Biochemist: The target is a eukaryotic 18S rRNA (guanine-N(7))-methyltransferase, with this sequence: MAGSGRRPEHRGPPELFYDETEARKYTQNSRVVEIQSQMSERAVELLGLPQDRPCLLLDVGCGSGLSGDYISEEGHYWIGMDISPAMLDVAVEREVEGDLLLADVGDGIPFRPGMFDGCISISAVQWLCNADKKSHSPPKRLYRFFSTLYTALARGSRAVLQLYPENSEQLELITAQAMRAGFTGGMVVDYPNSTKAKKFFLCLFVGASGTLPKGLGTECADGEEVHQAKFTNERTRFRNAKGKSVKKSRDWILEKKERRRRQGKEVRADTKYTGRKRRPRF

The starting design is a 66-residue minibinder: MKYRLRVALTVKGPDGSETVVGQLFLNAESEEEAVELALERLAGVEESDLLSASARARRRVREARR

This is the structural model for those sequences.
Amino acid sequence: MAGSGRRPEHRGPPELFYDETEARKYTQNSRVVEIQSQMSERAVELLGLPQDRPCLLLDVGCGSGLSGDYISEEGHYWIGMDISPAMLDVAVEREVEGDLLLADVGDGIPFRPGMFDGCISISAVQWLCNADKKSHSPPKRLYRFFSTLYTALARGSRAVLQLYPENSEQLELITAQAMRAGFTGGMVVDYPNSTKAKKFFLCLFVGASGTLPKGLGTECADGEEVHQAKFTNERTRFRNAKGKSVKKSRDWILEKKERRRRQGKEVRADTKYTGRKRRPRF
Amino acid sequence: MKYRLRVALTVKGPDGSETVVGQLFLNAESEEEAVELALERLAGVEESDLLSASARARRRVREARR
């Protein structure tokens, strides 16, 4: 078990990092669940999906399905890929709604062209920067991943890859291979002035369209740290009030959560959503 | 009725070796449907190189309904 470092990709090959016991402990850790939920919510937001219909998403490095749970709660469909049999066994036990593929994404995304409306990946792509076997070449494996991902994504769709970059060289390697595969885009950095809260999201576009969203807490001005934190909270509130069809999307989400509660599965609390104000500000 | 099925696809590799190229867990009403879904989704699996396809129910959530 990689117990000493914060970078599990350095403790051994990814398919061996979790045995069955460690996969369960990871999945049951309430701090991990909360962090994964927050990053998944942000990654899906950055995808810029249509708000009025379900989408099909690819979840790269889906693990035991924590990020997939968020995708399902938002009313979307997903297929997850992970190299760890132990993590996928936990996902099956948890009865996640997405379909699962046991595969090494360094061998490429093996799905048909244009199949996905978007892709998220939470803390997985940096694993490709390691040569876990003598035959592995990180630039070639990254290019294989990005080029096949580009093909599997519908035109005009996006991929959002949350990363924990080790250094600028690793980030340059990842971005160079994404651009070589045909993506455009850039890096969105949330909370850049907080070592603890800082999150890196590589936002990639298929085709020429797409405006890179600004990162949370990035306004340049003296006193910007206060502005960043407040902007994040208000943006979350505006997303809930953003004029999307509350009846349709809310009913859909509540229906999925109710079904999961009856099955005894872990469900994120609804209070932030379903506690709609009797006295909205307008 | 849907089941959670594990689908395995095997192809003939270069020079005779047999390789499992897909292990998917997906929902389908039958083993035949699960194999069809897997083949529809996977790119680069040549039917001429496909040696076998199998699906086995992993089930559990639907066992109370079964």

Where do they meet?

Structural biologist: The binder's second strand pairs with the target strand running from Asp99 to Leu102. On one side lie the target's helical Leu88, Asp89 and Val92 and its loop from Glu95 to Gly98. On the other, the end of the binder's first helix meets a largely hydrophobic patch of target Ile79, Pro110, Phe111 and Met115, beside Arg112. Every structure and binding outcome here is a prediction, with no experimental measurement behind it.

Biochemist: What happens with L24F and L37K?

Structural biologist: The mutant scores far above the starting design and becomes the running best. On the binder's second strand, Leu24 rests against target Leu101; Phe24 keeps that contact and also reaches Phe111, plausibly because the larger ring spans both hydrophobic side chains. Binder position 37, in the first helix, has no lasting target contact before or after. The pose also shifts and binder Arg59 gains a salt bridge to target Glu95, so the ring may not be the whole explanation.

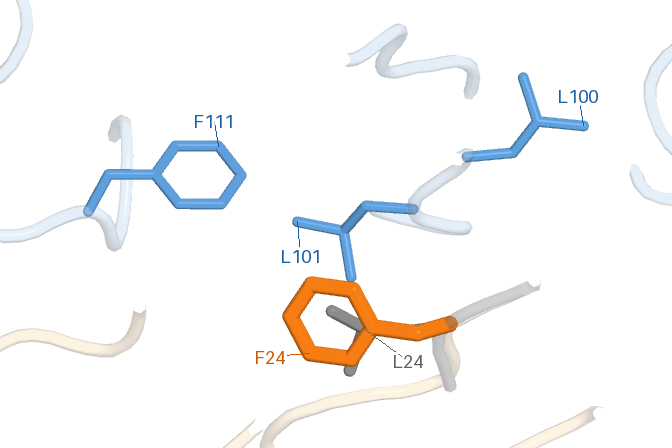
L24F is shown near target Leu100, Leu101 and Phe111, with the old side chain gray, the new one orange and target residues blue. In every panel, a dashed line is a polar contact in that particular model; some don't hold up in repeat predictions, and the text doesn't count them.

Biochemist: And R41P with A43L?

Structural biologist: That pair is predicted to be strongly deleterious, and no reliable pose emerges. Binder Arg41, at the end of the first helix, had covered the target's hydrophobic patch, formed a salt bridge with Asp99 and hydrogen-bonded to the Arg112 backbone. Ala43, in the following loop, had bonded to the target's Pro110 backbone. Proline lacks both arginine's reach and an amide hydrogen, which could explain the loss, though Leu43 may contribute.

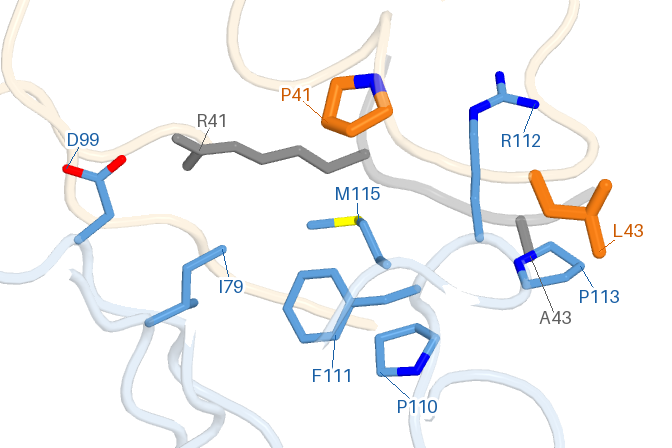
R41P and A43L are laid onto the earlier pose near target Ile79, Asp99, Phe111 and Arg112.

Biochemist: What about G22A, E29R, R41W and A43S?

Structural biologist: The modelled interaction gets stronger, and all four changes enter the running best. Binder Trp41 retains arginine's packing against target Ile79, Asp99, Phe111 and Met115, and the backbone bond to Arg112. A broad ring probably suits that greasy surface. Salt bridges from binder positions 4 and 41 to target Asp99 disappear, as does the Arg59 bridge, but Lys37 now pairs with Asp99 and Asn27 bonds to Glu97 and Asp99.

Binder Ser43 keeps the bond to Pro110, Ala22 only grazes Leu101 as glycine did, and loop position 29 stays clear of the target. No single change can claim the gain.

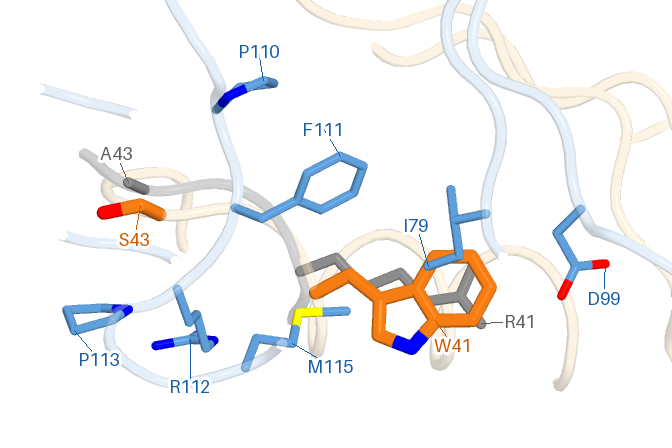
R41W and A43S are shown with target Ile79, Asp99, Pro110, Phe111, Arg112 and Met115.

Biochemist: How do L39A, E40D, L42A and S43N fare?

Structural biologist: They score far below the running best. Around the end of the binder's helix, Ala39 loses leucine's backbone bond to target Arg112, while Ala42 gives up another such bond and only brushes Pro110. Binder Asp40 adds a salt bridge to Arg112, and Asn43 packs against Phe111 and Arg112, but the pose moves and binder Phe25 leaves target Leu88 and Val92. Removing the leucines may undermine the helix end that holds the backbone in place.

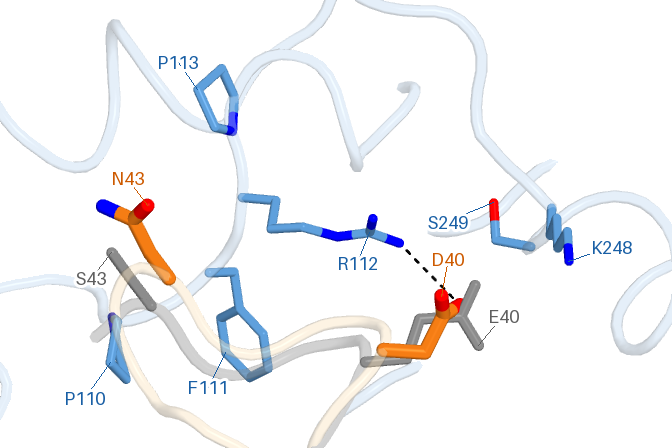
S43N and E40D appear near target Pro110, Phe111 and Arg112, with the old binder laid onto the new pose.

Biochemist: And A22M with L42V?

Structural biologist: The modelled interaction gets weaker. Met22 reaches from the binder's second strand to target Leu101 and Pro110, but the shorter Val42 hardly meets Pro110 and loses the bond to Arg112. As the pose shifts, binder Leu39 also lets go of Arg112, and Lys2 takes over Arg4's bonds to target Val96 and Gly98. The extra packing apparently fails to offset a looser hold on Arg112.

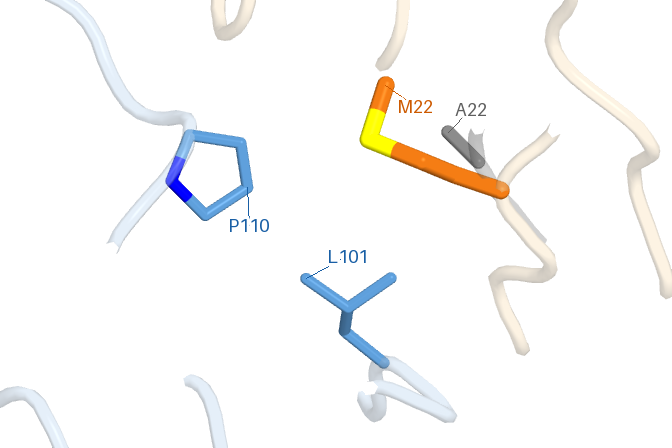
A22M is shown beside target Leu101 and Pro110.

Biochemist: What comes of F25H, W41M, S43P and V45F?

Structural biologist: Together they are predicted to be deleterious. Binder His25 keeps the strand pairing but loses target Leu88, and Met41 keeps Phe111 and Met115 but loses Ile79 and Asp99. Pro43 packs on target Phe111 and Arg112 but, lacking an amide hydrogen, forfeits the backbone bond to Pro110. In the same binder loop, position 45 loses its faint touch on Arg112 and Leu42 its bond to it. Any of these losses could matter.

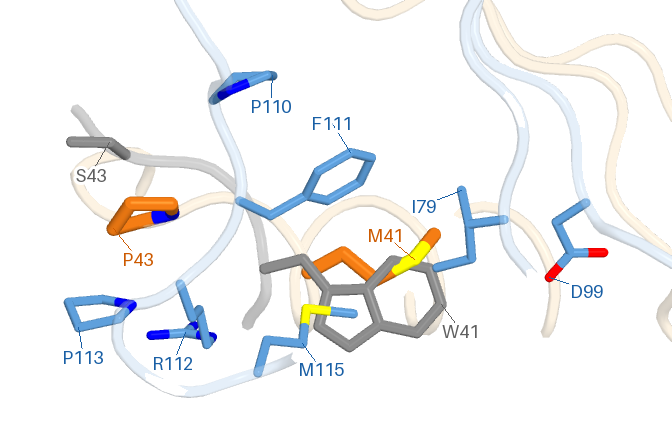
W41M and S43P are shown with target Ile79, Asp99, Pro110, Phe111, Arg112 and Met115.

Biochemist: What about Q23M, N27A, S43P and R60A?

Structural biologist: The mutant falls far below the running best, with no dependable pose. On the binder's strand, Gln23 had paired with target Leu102, and Asn27 had bonded to Glu97 and Asp99. In the loops, binder Ser43 had bonded to Pro110 and Arg60 had leaned on Glu95. Proline again removes a backbone donor, but with so much altered the cause is unclear.

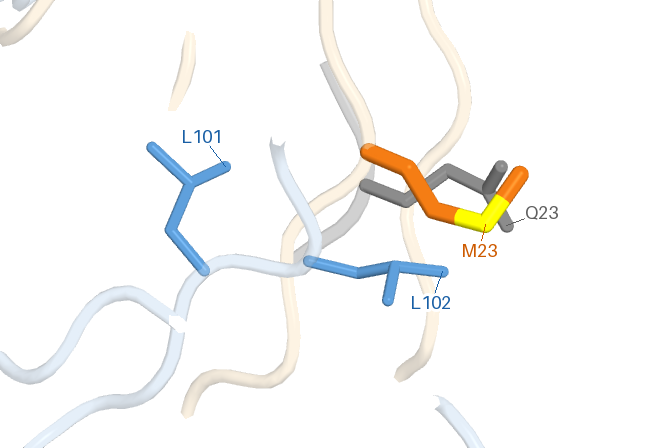
Q23M is shown beside target Leu101 and Leu102.

Biochemist: And F25L with L42I?

Structural biologist: That is predicted to be neutral, so the running best stands. Binder Leu25 no longer reaches target Leu88 but still covers Val92 and pairs with Leu100. Ile42 stays on target Pro110 without the bond to Arg112, while Ser43 gains contact with Phe111. These similarly hydrophobic replacements seem to preserve enough packing.

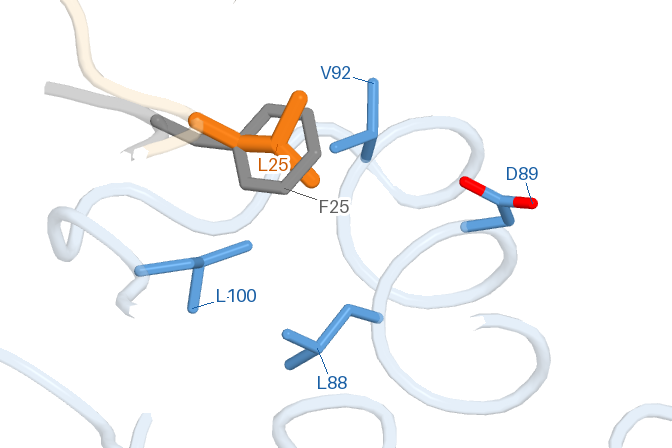
F25L is shown with target Leu88, Asp89, Val92 and Leu100.

Biochemist: How does L26Q with E40A do?

Structural biologist: It scores far below the running best and has no trustworthy pose. Binder Leu26, on the second strand, had packed against target Asp99, and Glu40 had bonded to Arg112 through its backbone. Alanine could in principle keep that bond, so the contacts don't readily explain the failure. A polar residue at 26 or a lost negative charge near Arg112 might be responsible.

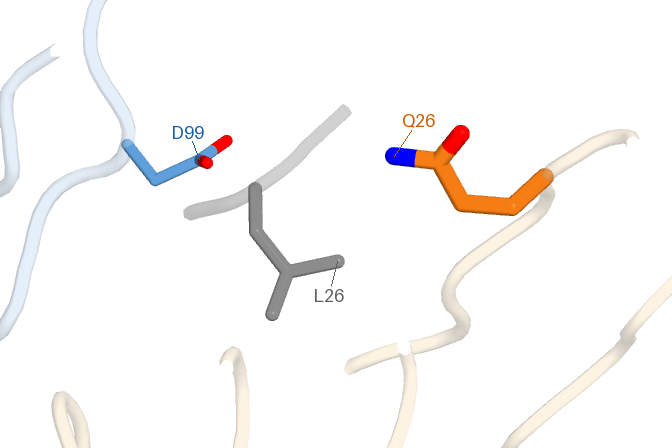
L26Q is laid onto the earlier pose beside target Asp99.

Biochemist: And F24L with F25L?

Structural biologist: The modelled interaction gets much weaker. Binder Leu24 holds target Leu101 but loses Phe111, Leu25 loses Leu88, and the pose shifts. Since F25L was tolerated alongside L42I, suspicion falls on position 24, which fits the earlier gain when its ring arrived. Losing both rings together may add to the cost.

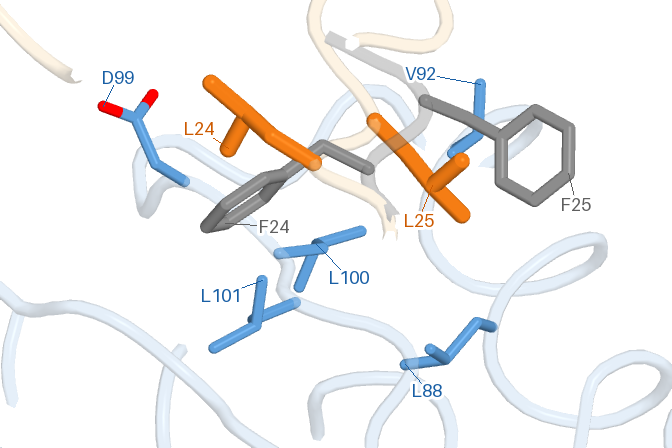
F25L and F24L appear near target Leu88, Val92, Leu100 and Leu101, with the old binder laid onto the new pose.

Biochemist: What happens with L26Y, K37V, E40D and R58V?

Structural biologist: The set is predicted to be strongly deleterious, leaving no convincing pose. Binder Leu26 and Lys37 had both met target Asp99, by packing and a salt bridge respectively. Glu40 had bonded to target Arg112, and loop residue Arg58 had just skimmed Asp89. Valine cannot form a salt bridge and tyrosine may crowd Asp99, but neither effect is isolated.

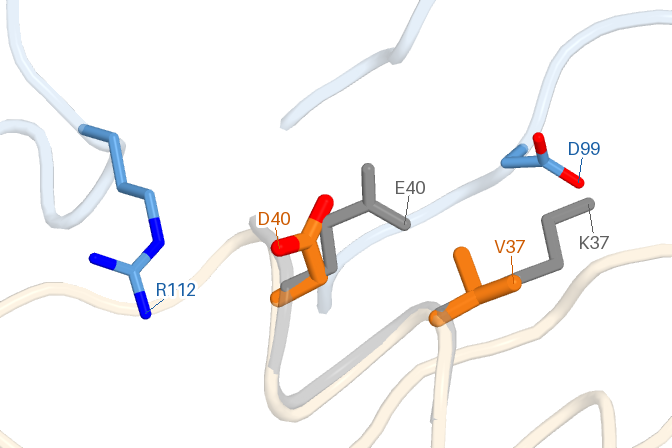
E40D and K37V are laid onto the earlier pose near target Asp99 and Arg112.

Biochemist: What about R4Y, F25Y, E40F and L42V?

Structural biologist: They score far below the running best, in a shifted pose. Tyr4, on the binder's first strand, keeps target Val92 and the Val96 bond and adds Glu95, but loses arginine's bond to Gly98. Tyr25 and Phe40 preserve their predecessors' contacts. Val42 again slackens against target Pro110 and loses the Arg112 bond. Those losses may contribute, though they hardly account for so large a drop.

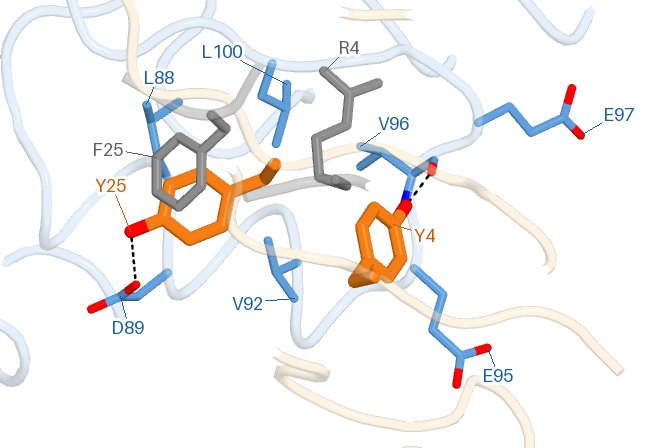
F25Y and R4Y are shown with target Leu88, Val92, Glu95, Val96 and Leu100.

Biochemist: And N27R with L42Y?

Structural biologist: The pair is predicted to be beneficial, and both changes join the running best. Binder Arg27 keeps the backbone bond to target Asp99, lies along Glu97 rather than bonding to it, and reaches the Val96 backbone. A long, positive side chain plausibly suits this acidic loop. Tyr42 retains leucine's contacts with target Pro110 and Arg112. The pose adjusts, and binder Ser43 gains a bond to the Phe111 backbone and packing on Arg112. Either change could be responsible.

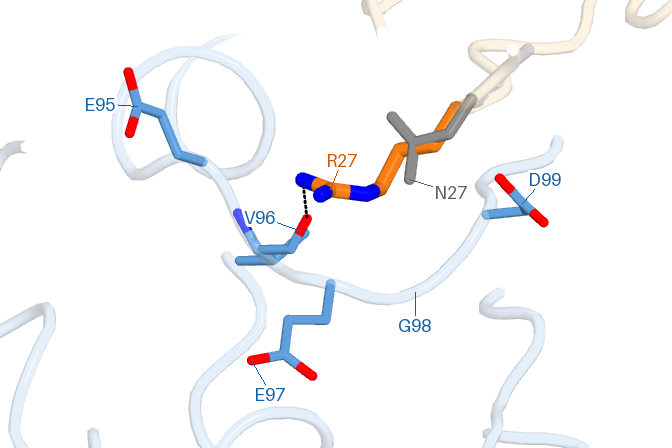
N27R is shown beside the target stretch from Glu95 to Asp99.

Biochemist: How about E63D and R66E?

Structural biologist: The predicted effect is neutral, and neither is kept. Both positions lie in the binder's tail, without stable target contacts before or after, which probably explains the indifference despite a shift in pose.

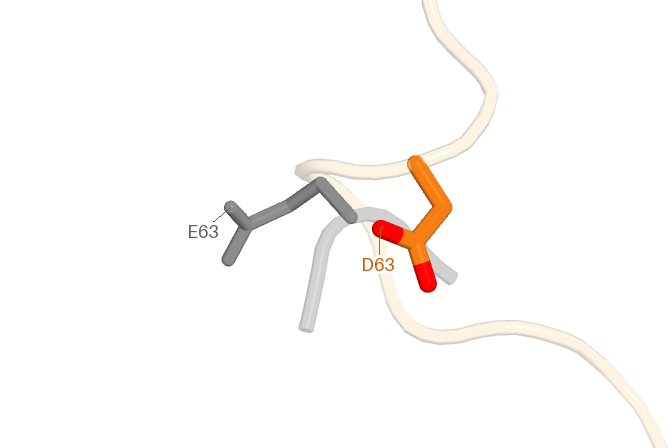
E63D is shown with the old binder laid onto the new pose and no target residue close enough to draw.

Biochemist: And R4K, Q23A, F25W and E63L?

Structural biologist: The modelled interaction gets weaker, and the pose moves. Binder Lys4 keeps the bonds to target Val96 and Gly98 but loses packing on Val92. Trp25, despite its size, loses target Leu88. Ala23 still pairs with Leu102, and position 63 remains off the interface. Poorer packing on the target helix is a possible cause.

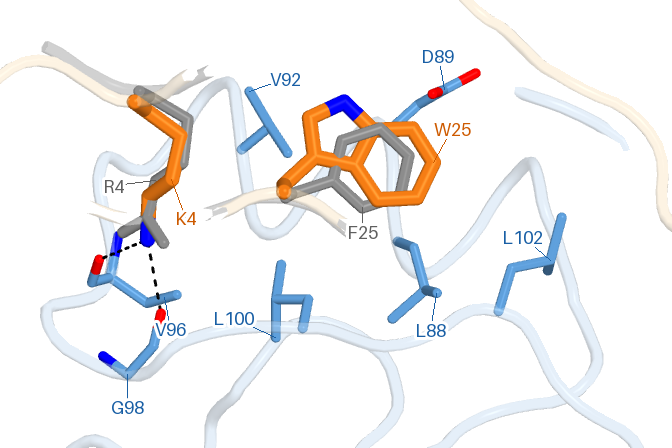
R4K and F25W appear near target Leu88, Val92, Val96, Gly98 and Leu100, with the old binder laid onto the new pose.

Biochemist: Which design comes out best overall?

Structural biologist: The one carrying G22A, L24F, N27R, E29R, L37K, R41W, L42Y and A43S. It scores far above the start, with a confidently predicted interface: MKYRLRVALTVKGPDGSETVVAQFFLRARSEEEAVEKALEWYSGVEESDLLSASARARRRVREARR

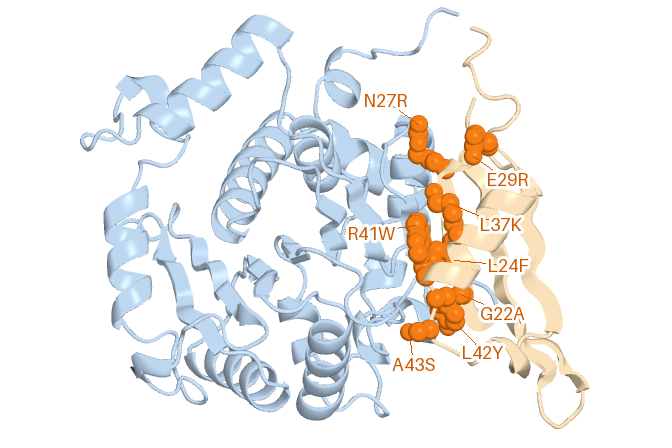
The final complex shows the target in pale blue, the binder in pale orange and side chains that differ from the start as orange spheres.

Biochemist: So what does this target want from a binder?

Structural biologist: The predictions favor a strand whose positions 23 and 25 pair with target Leu102 and Leu100, flanked by hydrophobic packing. That means binder Phe24 across Leu101 and Phe111, Phe25 or perhaps leucine against Val92, and Trp41 over Ile79, Phe111 and Met115. Position 42 seems to need a hydrophobic side chain larger than valine against Pro110, with the binder's backbone from 39 to 43 free to bond to Pro110 and Arg112. Binder Arg4, Arg27 and Lys37 suit the acidic stretch from Glu95 to Asp99.

The predictions disfavor proline at binder positions 41 and 43, leucine at 24, alanine or valine at 42, and replacing Leu26 or Glu40. All of those come from mutants with several changes, so each warning is an inference.